How does a small helical protein grip a surface whose few greasy side chains lie among charged ones? This site on a GntR family transcriptional regulator from Anaerococcus poses that problem, with leucines and an isoleucine flanked by lysines and glutamates, and a polar loop nearby. Every verdict on binding here comes from a prediction, and the structures too are computed rather than measured.

Target: MNFKVLDKKSKEKTKEYVIRNMVYNIEFLNLEPGEKISENQISELLNLSRTPVREAFTSLRANLLIDVKPQIGTFISYFDIDMSKELLFFRSSLEEKAVIEVCKKDCLDNLEVFKKIIEKEKILHSSKEFEELLALDNKFHNLIFEELGYRKIPSIIENNTSYLVRMRILRLKANIREKNYIDEHEKILQFIINKDAENASKILKNHINELVDDMNELSEKYPDYFKSYN

Starting 89-residue minibinder: MTLHEIFQILQALSPEEQREYFIEYFSELVEAGDQEGISFFSKASSKAAELAGDEVNAEKMLDFWVAFKKDGPKMTKEELKEMLRRYLG

Here is the predicted structure of the unmutated complex.
Amino acid sequence: MNFKVLDKKSKEKTKEYVIRNMVYNIEFLNLEPGEKISENQISELLNLSRTPVREAFTSLRANLLIDVKPQIGTFISYFDIDMSKELLFFRSSLEEKAVIEVCKKDCLDNLEVFKKIIEKEKILHSSKEFEELLALDNKFHNLIFEELGYRKIPSIIENNTSYLVRMRILRLKANIREKNYIDEHEKILQFIINKDAENASKILKNHINELVDDMNELSEKYPDYFKSYN
Amino acid sequence: MTLHEIFQILQALSPEEQREYFIEYFSELVEAGDQEGISFFSKASSKAAELAGDEVNAEKMLDFWVAFKKDGPKMTKEELKEMLRRYLG
Repeated sequence: MNFKVLDKKSKEKTKEYVIRNMVYNIEFLNLEPGEKISENQISELLNLSRTPVREAFTSLRANLLIDVKPQIGTFISYFDIDMSKELLFFRSSLEEKAVIEVCKKDCLDNLEVFKKIIEKEKILHSSKEFEELLALDNKFHNLIFEELGYRKIPSIIENNTSYLVRMRILRLKANIREKNYIDEHEKILQFIINKDAENASKILKNHINELVDDMNELSEKYPDYFKSYN
Repeated sequence: MTLHEIFQILQALSPEEQREYFIEYFSELVEAGDQEGISFFSKASSKAAELAGDEVNAEKMLDFWVAFKKDGPKMTKEELKEMLRRYLG
């Protein structure tokens, strides 16, 4: 088991600490799709009592990261293409609306931050710093909402699309898109600067939904990770 | 030195003391010519600051790490010291 135990953040509650450890290890595929786990195993790994671990498992199940099969066990969720399409629809609908509204602004408050994110992505892509590249991608998309003064929506999206992060990481490791997504970030920013809401929203929608297309290729390379119709 | 050890050290320090610790230790790595150490320590220190809730220092250290990944291997010791001062001074 390649489970990585994270350091506890300052002022982090025990339940939150368990959730963060589990989410990290699921998202970065240290706990693989279909792997059997238990509350006792996690309690021992984290040196914690069972109560905060059990509470964390309730949250993980609600977020579709684990599946409980009565009398059989608890398993890390498989990749499911239909579920992924639904979650991507949720994310892209909110971001498309947000980018259209950003294009109505006279100017961007965070133009230099957008540029800095893209520059960091270019620098780090060749070194395959996947964790940092994921963080920069998230920051780019979140900044669109921040331009509107919306600070809560990014966290709502993140908390409800954690399921998708595993595939985003696997896509990066498999190098399916190379640096194409960075070029798309540049184009999105340029359309925003030009106040071209129609093209900004169109390219952003396509950019977010590329994961659907890539899942077919990923399912061929990693068939054991995907929910089987068998 | 591991990320965990860095985090434990930095938790005992104020943000200003963290910058002083980082500058001093990092200067030692520069003098030794330890390119791999510079890369690891800058990234690890950024994450340790983030875990401690110090977003300002976390961002500064990350920016230094990214700048080092871009140009650091081609820089002289003096250029690296100047870059360190620019980001953390």

Edited residues always belong to the binder, and the partners they touch belong to the target. The starting design is the first lead.

What happens with tyrosine in place of Lys43, a helix 3 residue that forms a salt bridge with the target's Glu129? This mutant outperforms the start in silico and becomes the current lead. Tyr43 lies against Glu132 and hydrogen-bonds to it, which may outweigh losing both the old bridge and one between the binder's Lys47 and the target's Glu131.

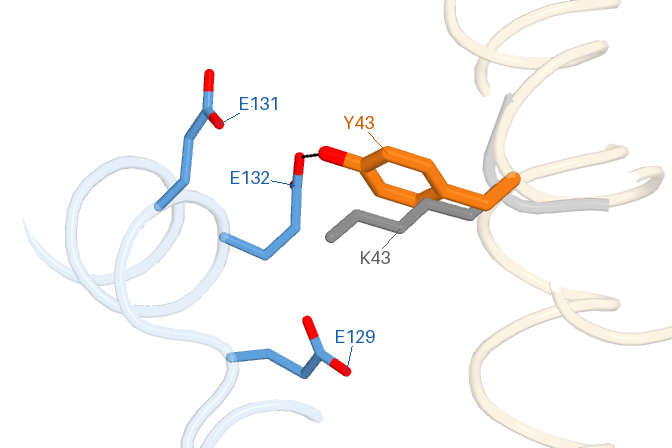
Tyrosine (orange) in place of Lys43 (gray), with the target's Glu129, Glu131 and Glu132 (blue). Throughout, dashed lines are the polar contacts of just the one model drawn; the text counts only contacts that most of the models share.

How about serine in place of His4, serine in place of Pro15 and arginine in place of Lys47? His4 hydrogen-bonds to the target's Asp7, Pro15 has no regular partner, and Lys47 pairs with Glu132. The mutant underperforms badly in silico. No reliable bound arrangement emerges, so the contacts cannot show which edit is responsible.

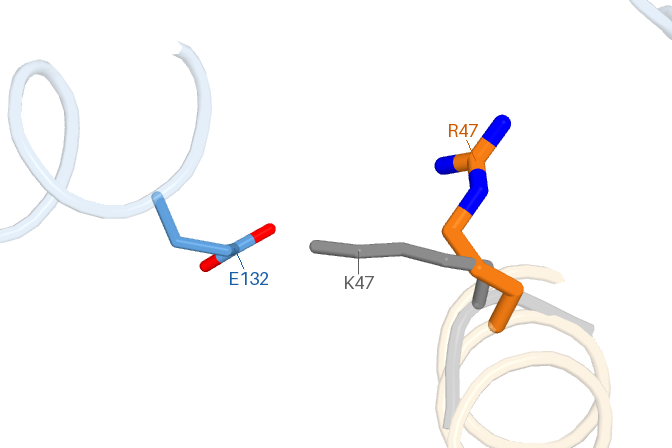
Arginine in place of Lys47, overlaid on the earlier pose near the target's Glu132.

What does tyrosine do in place of His4, which rests on and hydrogen-bonds to the target's Asp7? It underperforms the current lead. Tyr4 finds no lasting contact, suggesting that histidine's smaller ring positions a donor better for this carboxylate.

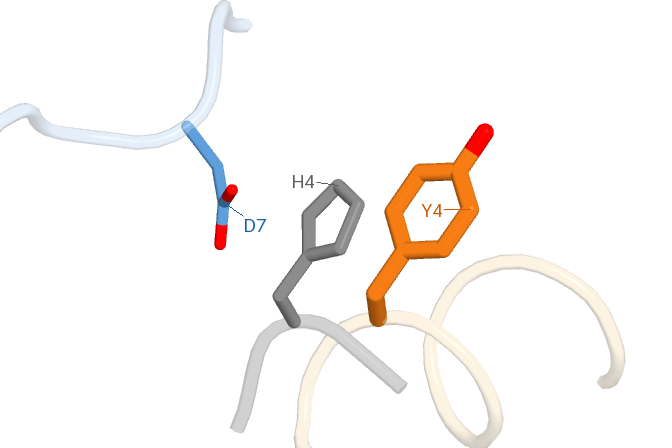
Tyrosine in place of His4, with the target's Asp7.

What follows from lysine in place of His4, arginine in place of Trp65 and phenylalanine in place of Lys69? His4 meets Asp7, while on helix 4 Trp65 covers the target's Leu124, Glu129 and Glu132, and Lys69 pairs with Glu129. The result underperforms by a wide margin, without a credible modelled complex. Losing a broad ring and a salt bridge together is a plausible cause.

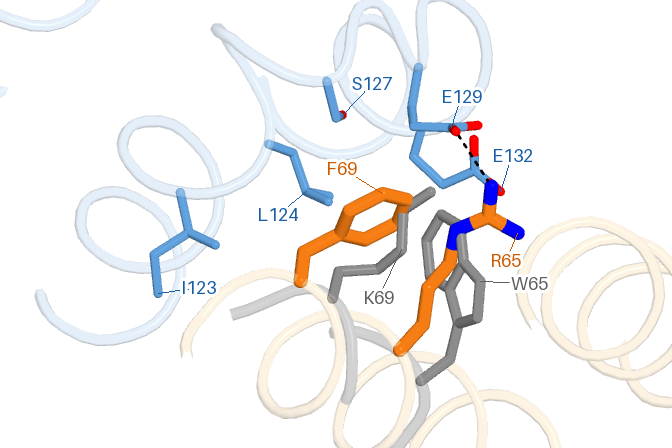
Phenylalanine in place of Lys69 and arginine in place of Trp65, with the target's Leu124, Glu129 and Glu132.

How does the binder fare with methionine in place of His4 and glutamine in place of Leu51? Both old residues touch the target's Asp7, and Leu51, on helix 3, also lies against Lys9 and shares a backbone hydrogen bond with Ser10. In silico, the pair underperforms. Met4 only grazes Asp7 and Lys8, and Gln51 keeps just Lys9, so the hold on this loop probably loosens at both points.

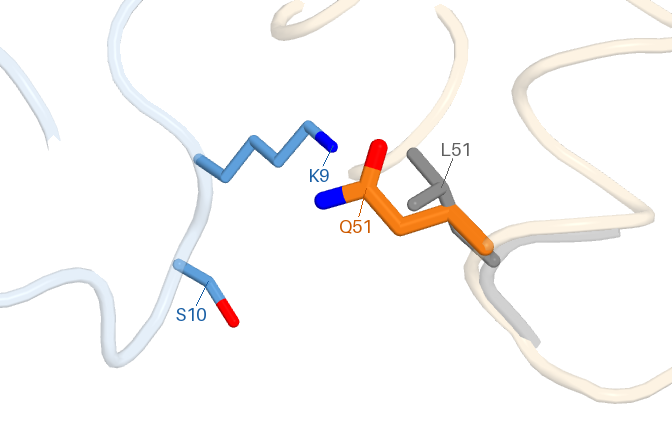
Glutamine in place of Leu51, with the old binder overlaid on the new pose near the target's Lys9 and Ser10.

What about phenylalanine in place of Leu62, which sits on helix 4 against the target's Glu132? The mutant roughly matches the current lead and is not kept. The ring also touches only Glu132, so its extra surface apparently adds little here.

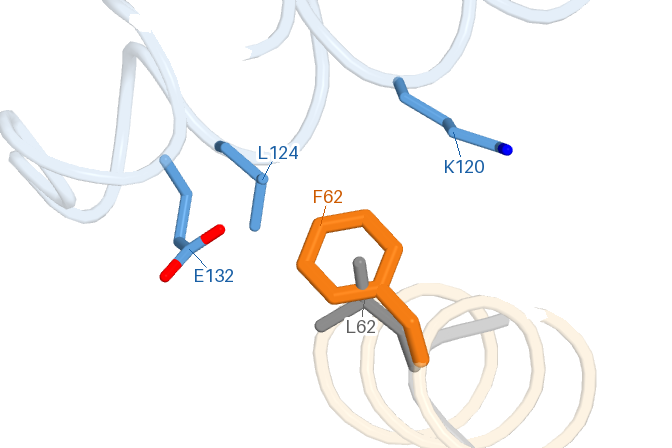
Phenylalanine in place of Leu62, with the target's Lys120, Leu124 and Glu132.

What comes of lysine in place of His4, the partner of Asp7, together with valine in place of Trp65, which spans Leu124, Glu129 and Glu132? This mutant greatly underperforms, and its placement on the target is uncertain. Valine is probably too small to cover tryptophan's patch, though the histidine edit may contribute.

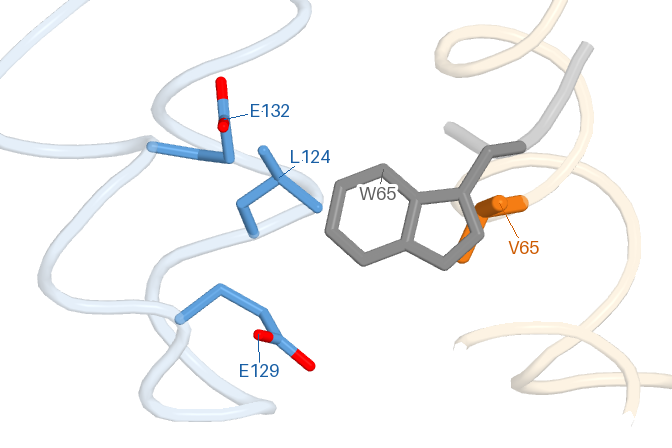
Valine in place of Trp65, overlaid on the earlier pose near the target's Leu124, Glu129 and Glu132.

How do lysine in place of Tyr43, phenylalanine in place of Leu62 and alanine in place of Leu84 fare together? Tyr43 and Leu62 both touch the target's Glu132, while Leu84, on helix 5, has no steady partner. The combination outperforms in silico, and all three edits pass into the current lead. Lys43 bridges to Glu129 and Glu132, the binder's Lys47 regains Glu131, and Phe62 now reaches Lys120 and Leu136 as well as Glu132. Charge pairing and broader packing may reinforce each other, but no single edit can claim the gain.

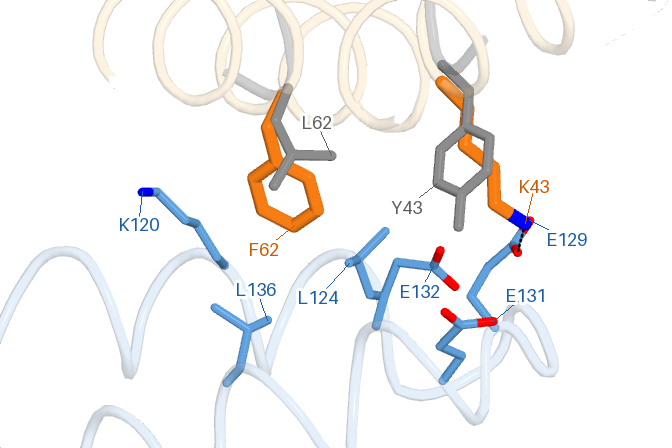
Lysine in place of Tyr43 and phenylalanine in place of Leu62, with the target's Lys120, Glu129, Glu131, Glu132 and Leu136.

What is the effect of tyrosine in place of Phe7, arginine in place of Trp65 and tyrosine in place of Lys70? Phe7 touches the target's Asp7, Trp65 the patch around Leu124, and Lys70 Ile123. The mutant underperforms severely and yields no dependable complex. Arginine may be a poor substitute for tryptophan's flat face even beside glutamates, although the other edits cloud that reading.

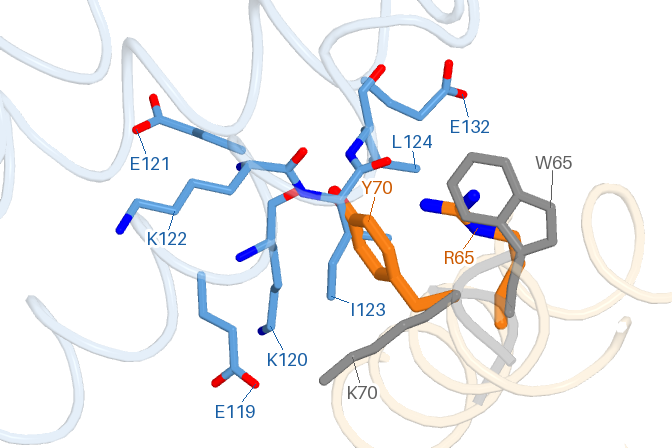
Arginine in place of Trp65 and tyrosine in place of Lys70, overlaid on the earlier pose near the target's Ile123, Leu124 and Glu132.

And histidine in place of Lys47, arginine in place of Trp65 and tryptophan in place of Val66? Lys47 pairs with the target's Glu131 and Glu132, Trp65 covers the Leu124 patch, and Val66 nestles among Lys120, Ile123 and Leu124. In silico this set underperforms heavily, with no trustworthy docking. Lost charge, lost ring packing and crowding at position 66 could each play a part.

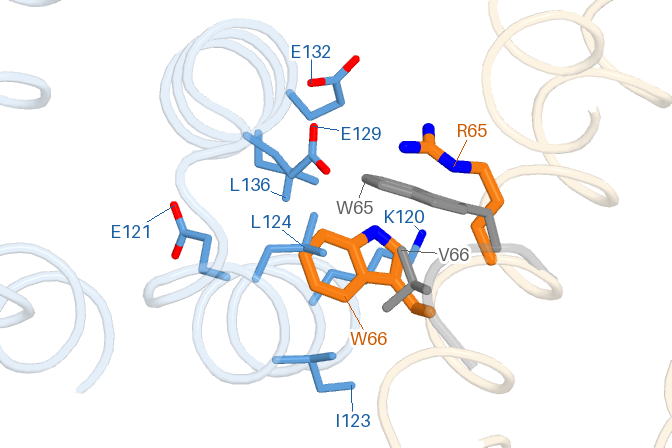
Tryptophan in place of Val66 and arginine in place of Trp65, overlaid on the earlier pose near the target's Lys120, Ile123 and Leu124.

What results from methionine in place of Leu51, methionine in place of Phe62 and glutamate in place of Lys69? Leu51 meets the target's Lys9 and Ser10, Phe62 touches Lys120, Glu132 and Leu136, and Lys69 lies on Leu124 while pairing with Glu129. The mutant falls far below the current lead. Met51 keeps the loop contacts and adds Asp7, but Met62 retains only Glu132, and Glu69 trades its contacts for a hydrogen bond to Ser127. Thinner packing and an acid near Glu129 are the likely costs.

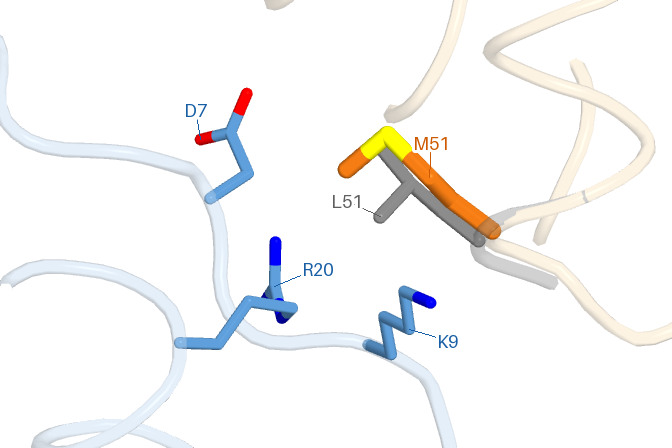
Methionine in place of Leu51, with the target's Asp7, Lys9 and Arg20.

How does threonine do in place of Ala52, a helix 3 residue that just brushes the target's Ser10? It underperforms in silico. Thr52 also brushes Ser10, while the binder's Lys69 loses the target's Leu124. The local contacts offer no explanation, though threonine's lower preference for helices might.

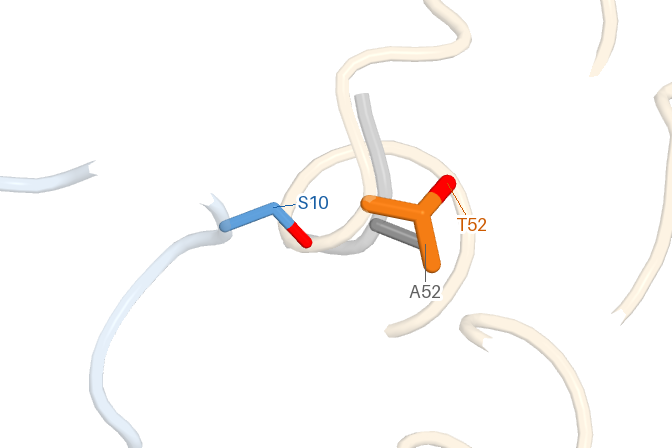
Threonine in place of Ala52, with the target's Ser10.

What about valine in place of Phe26, on helix 2 and without steady target contact? The two designs come out about level, and the current lead stays. Val26 has no regular partner either, which probably explains the tie.

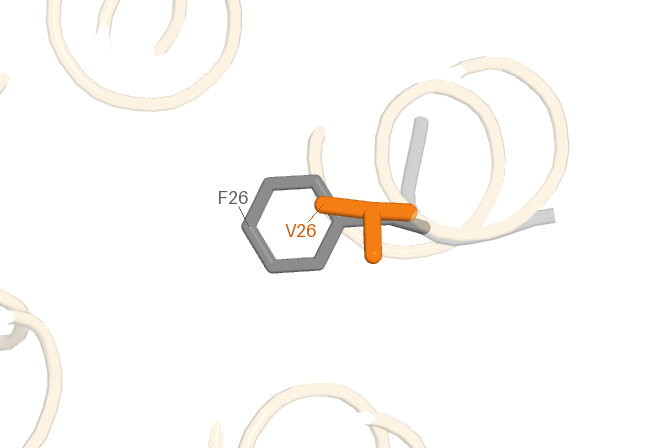
Valine in place of Phe26, with no target residue close enough to draw.

What happens with isoleucine in place of Phe62, whose ring meets the target's Lys120, Glu132 and Leu136? This single edit underperforms drastically, leaving no convincing modelled complex. Since leucine serves here in earlier leads, the trouble may be isoleucine's branching next to the backbone, beyond the loss of the ring.

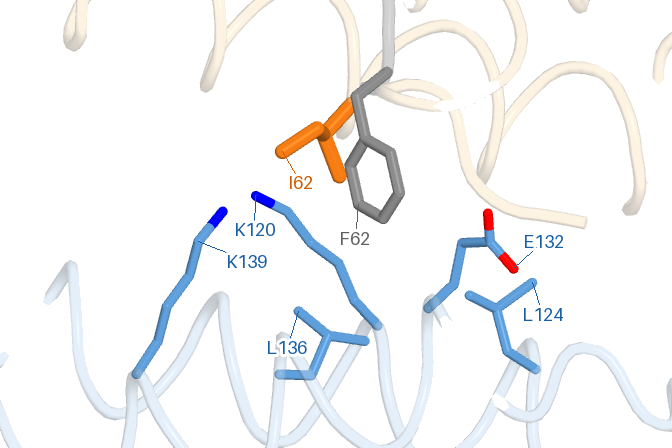
Isoleucine in place of Phe62, overlaid on the earlier pose near the target's Lys120, Glu132 and Leu136.

Where do asparagine in place of Trp65, aspartate in place of Val66 and methionine in place of Lys69 leave the design? All three old residues touch the target's Leu124, and Lys69 also pairs with Glu129. The mutant underperforms by a large margin and cannot be placed with confidence. Small polar groups presumably suit this nonpolar patch poorly, and methionine cannot form the salt bridge.

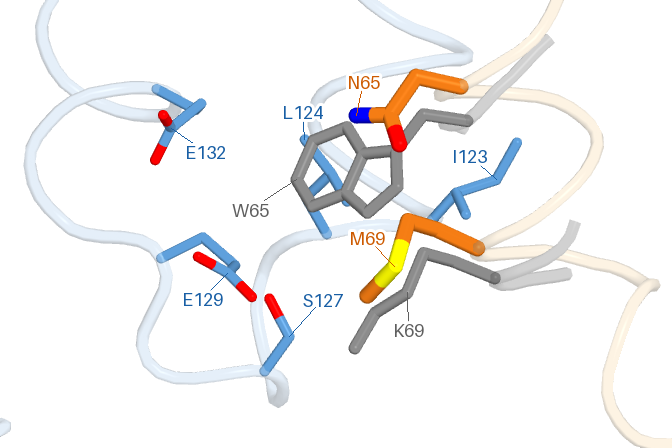
Asparagine in place of Trp65 and methionine in place of Lys69, overlaid on the earlier pose near the target's Leu124, Glu129 and Glu132.

What do glutamate in place of Leu3 and valine in place of Phe7 do on helix 1? Leu3 skims the target's Asp7, and Phe7 rests against it. The mutant outperforms in silico, and both edits are kept. Glu3 forms a salt bridge with the target's Lys4, Val7 still touches Asp7, and the binder's Gln11 hydrogen-bonds to the backbone of the target's Lys8, although the binder's Lys43 loses its bridge to Glu132. The new charge pair and the smaller side chain may together seat the helix better against the loop.

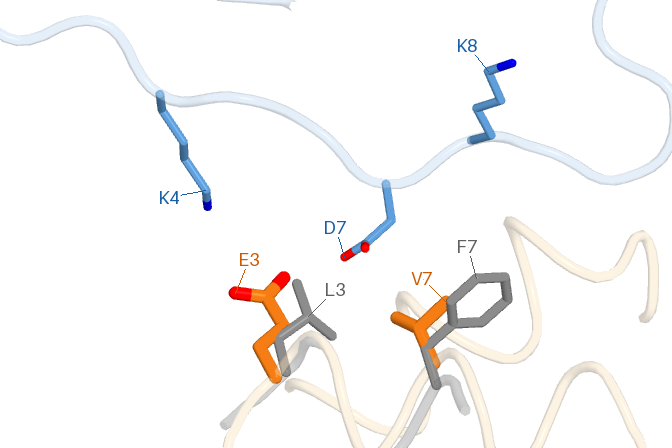
Valine in place of Phe7 and glutamate in place of Leu3, with the target's Lys4, Asp7 and Lys8.

That mutant is the best of the series. It far outperforms the start in silico, and its interface is predicted with confidence. Position 43 is lysine again, so it differs from the start by Glu3, Val7, Phe62 and Ala84.

Its sequence: MTEHEIVQILQALSPEEQREYFIEYFSELVEAGDQEGISFFSKASSKAAELAGDEVNAEKMFDFWVAFKKDGPKMTKEELKEMARRYLG

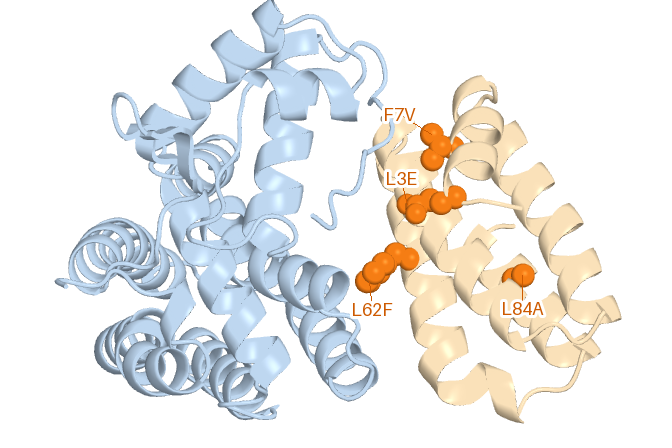
The whole final complex, with the target pale blue, the binder pale orange and side chains that differ from the start as orange spheres.

The predictions favor a binder whose helix 4 covers the target's nonpolar patch, with Phe62 reaching Leu136, a broad Trp65 over Leu124 and a compact Val66 against Ile123. The case for Trp65 and Val66 rests on contacts and combined edits, since neither is changed alone. Around them, the favored charges complement the target's: the binder's Lys43, Lys47 and Lys69 face the cluster of Glu129, Glu131 and Glu132, its Asp63 pairs with Lys120, and its Lys70 with Glu119. Along the target's loop, the models favor an acid at binder position 3 for Lys4, histidine at 4 and a nonpolar group at 7 for Asp7, and leucine at 51 for Lys9. They disfavor tyrosine at 4, threonine at 52 and especially isoleucine at 62, along with combinations that remove Trp65 or the positive charge at 69.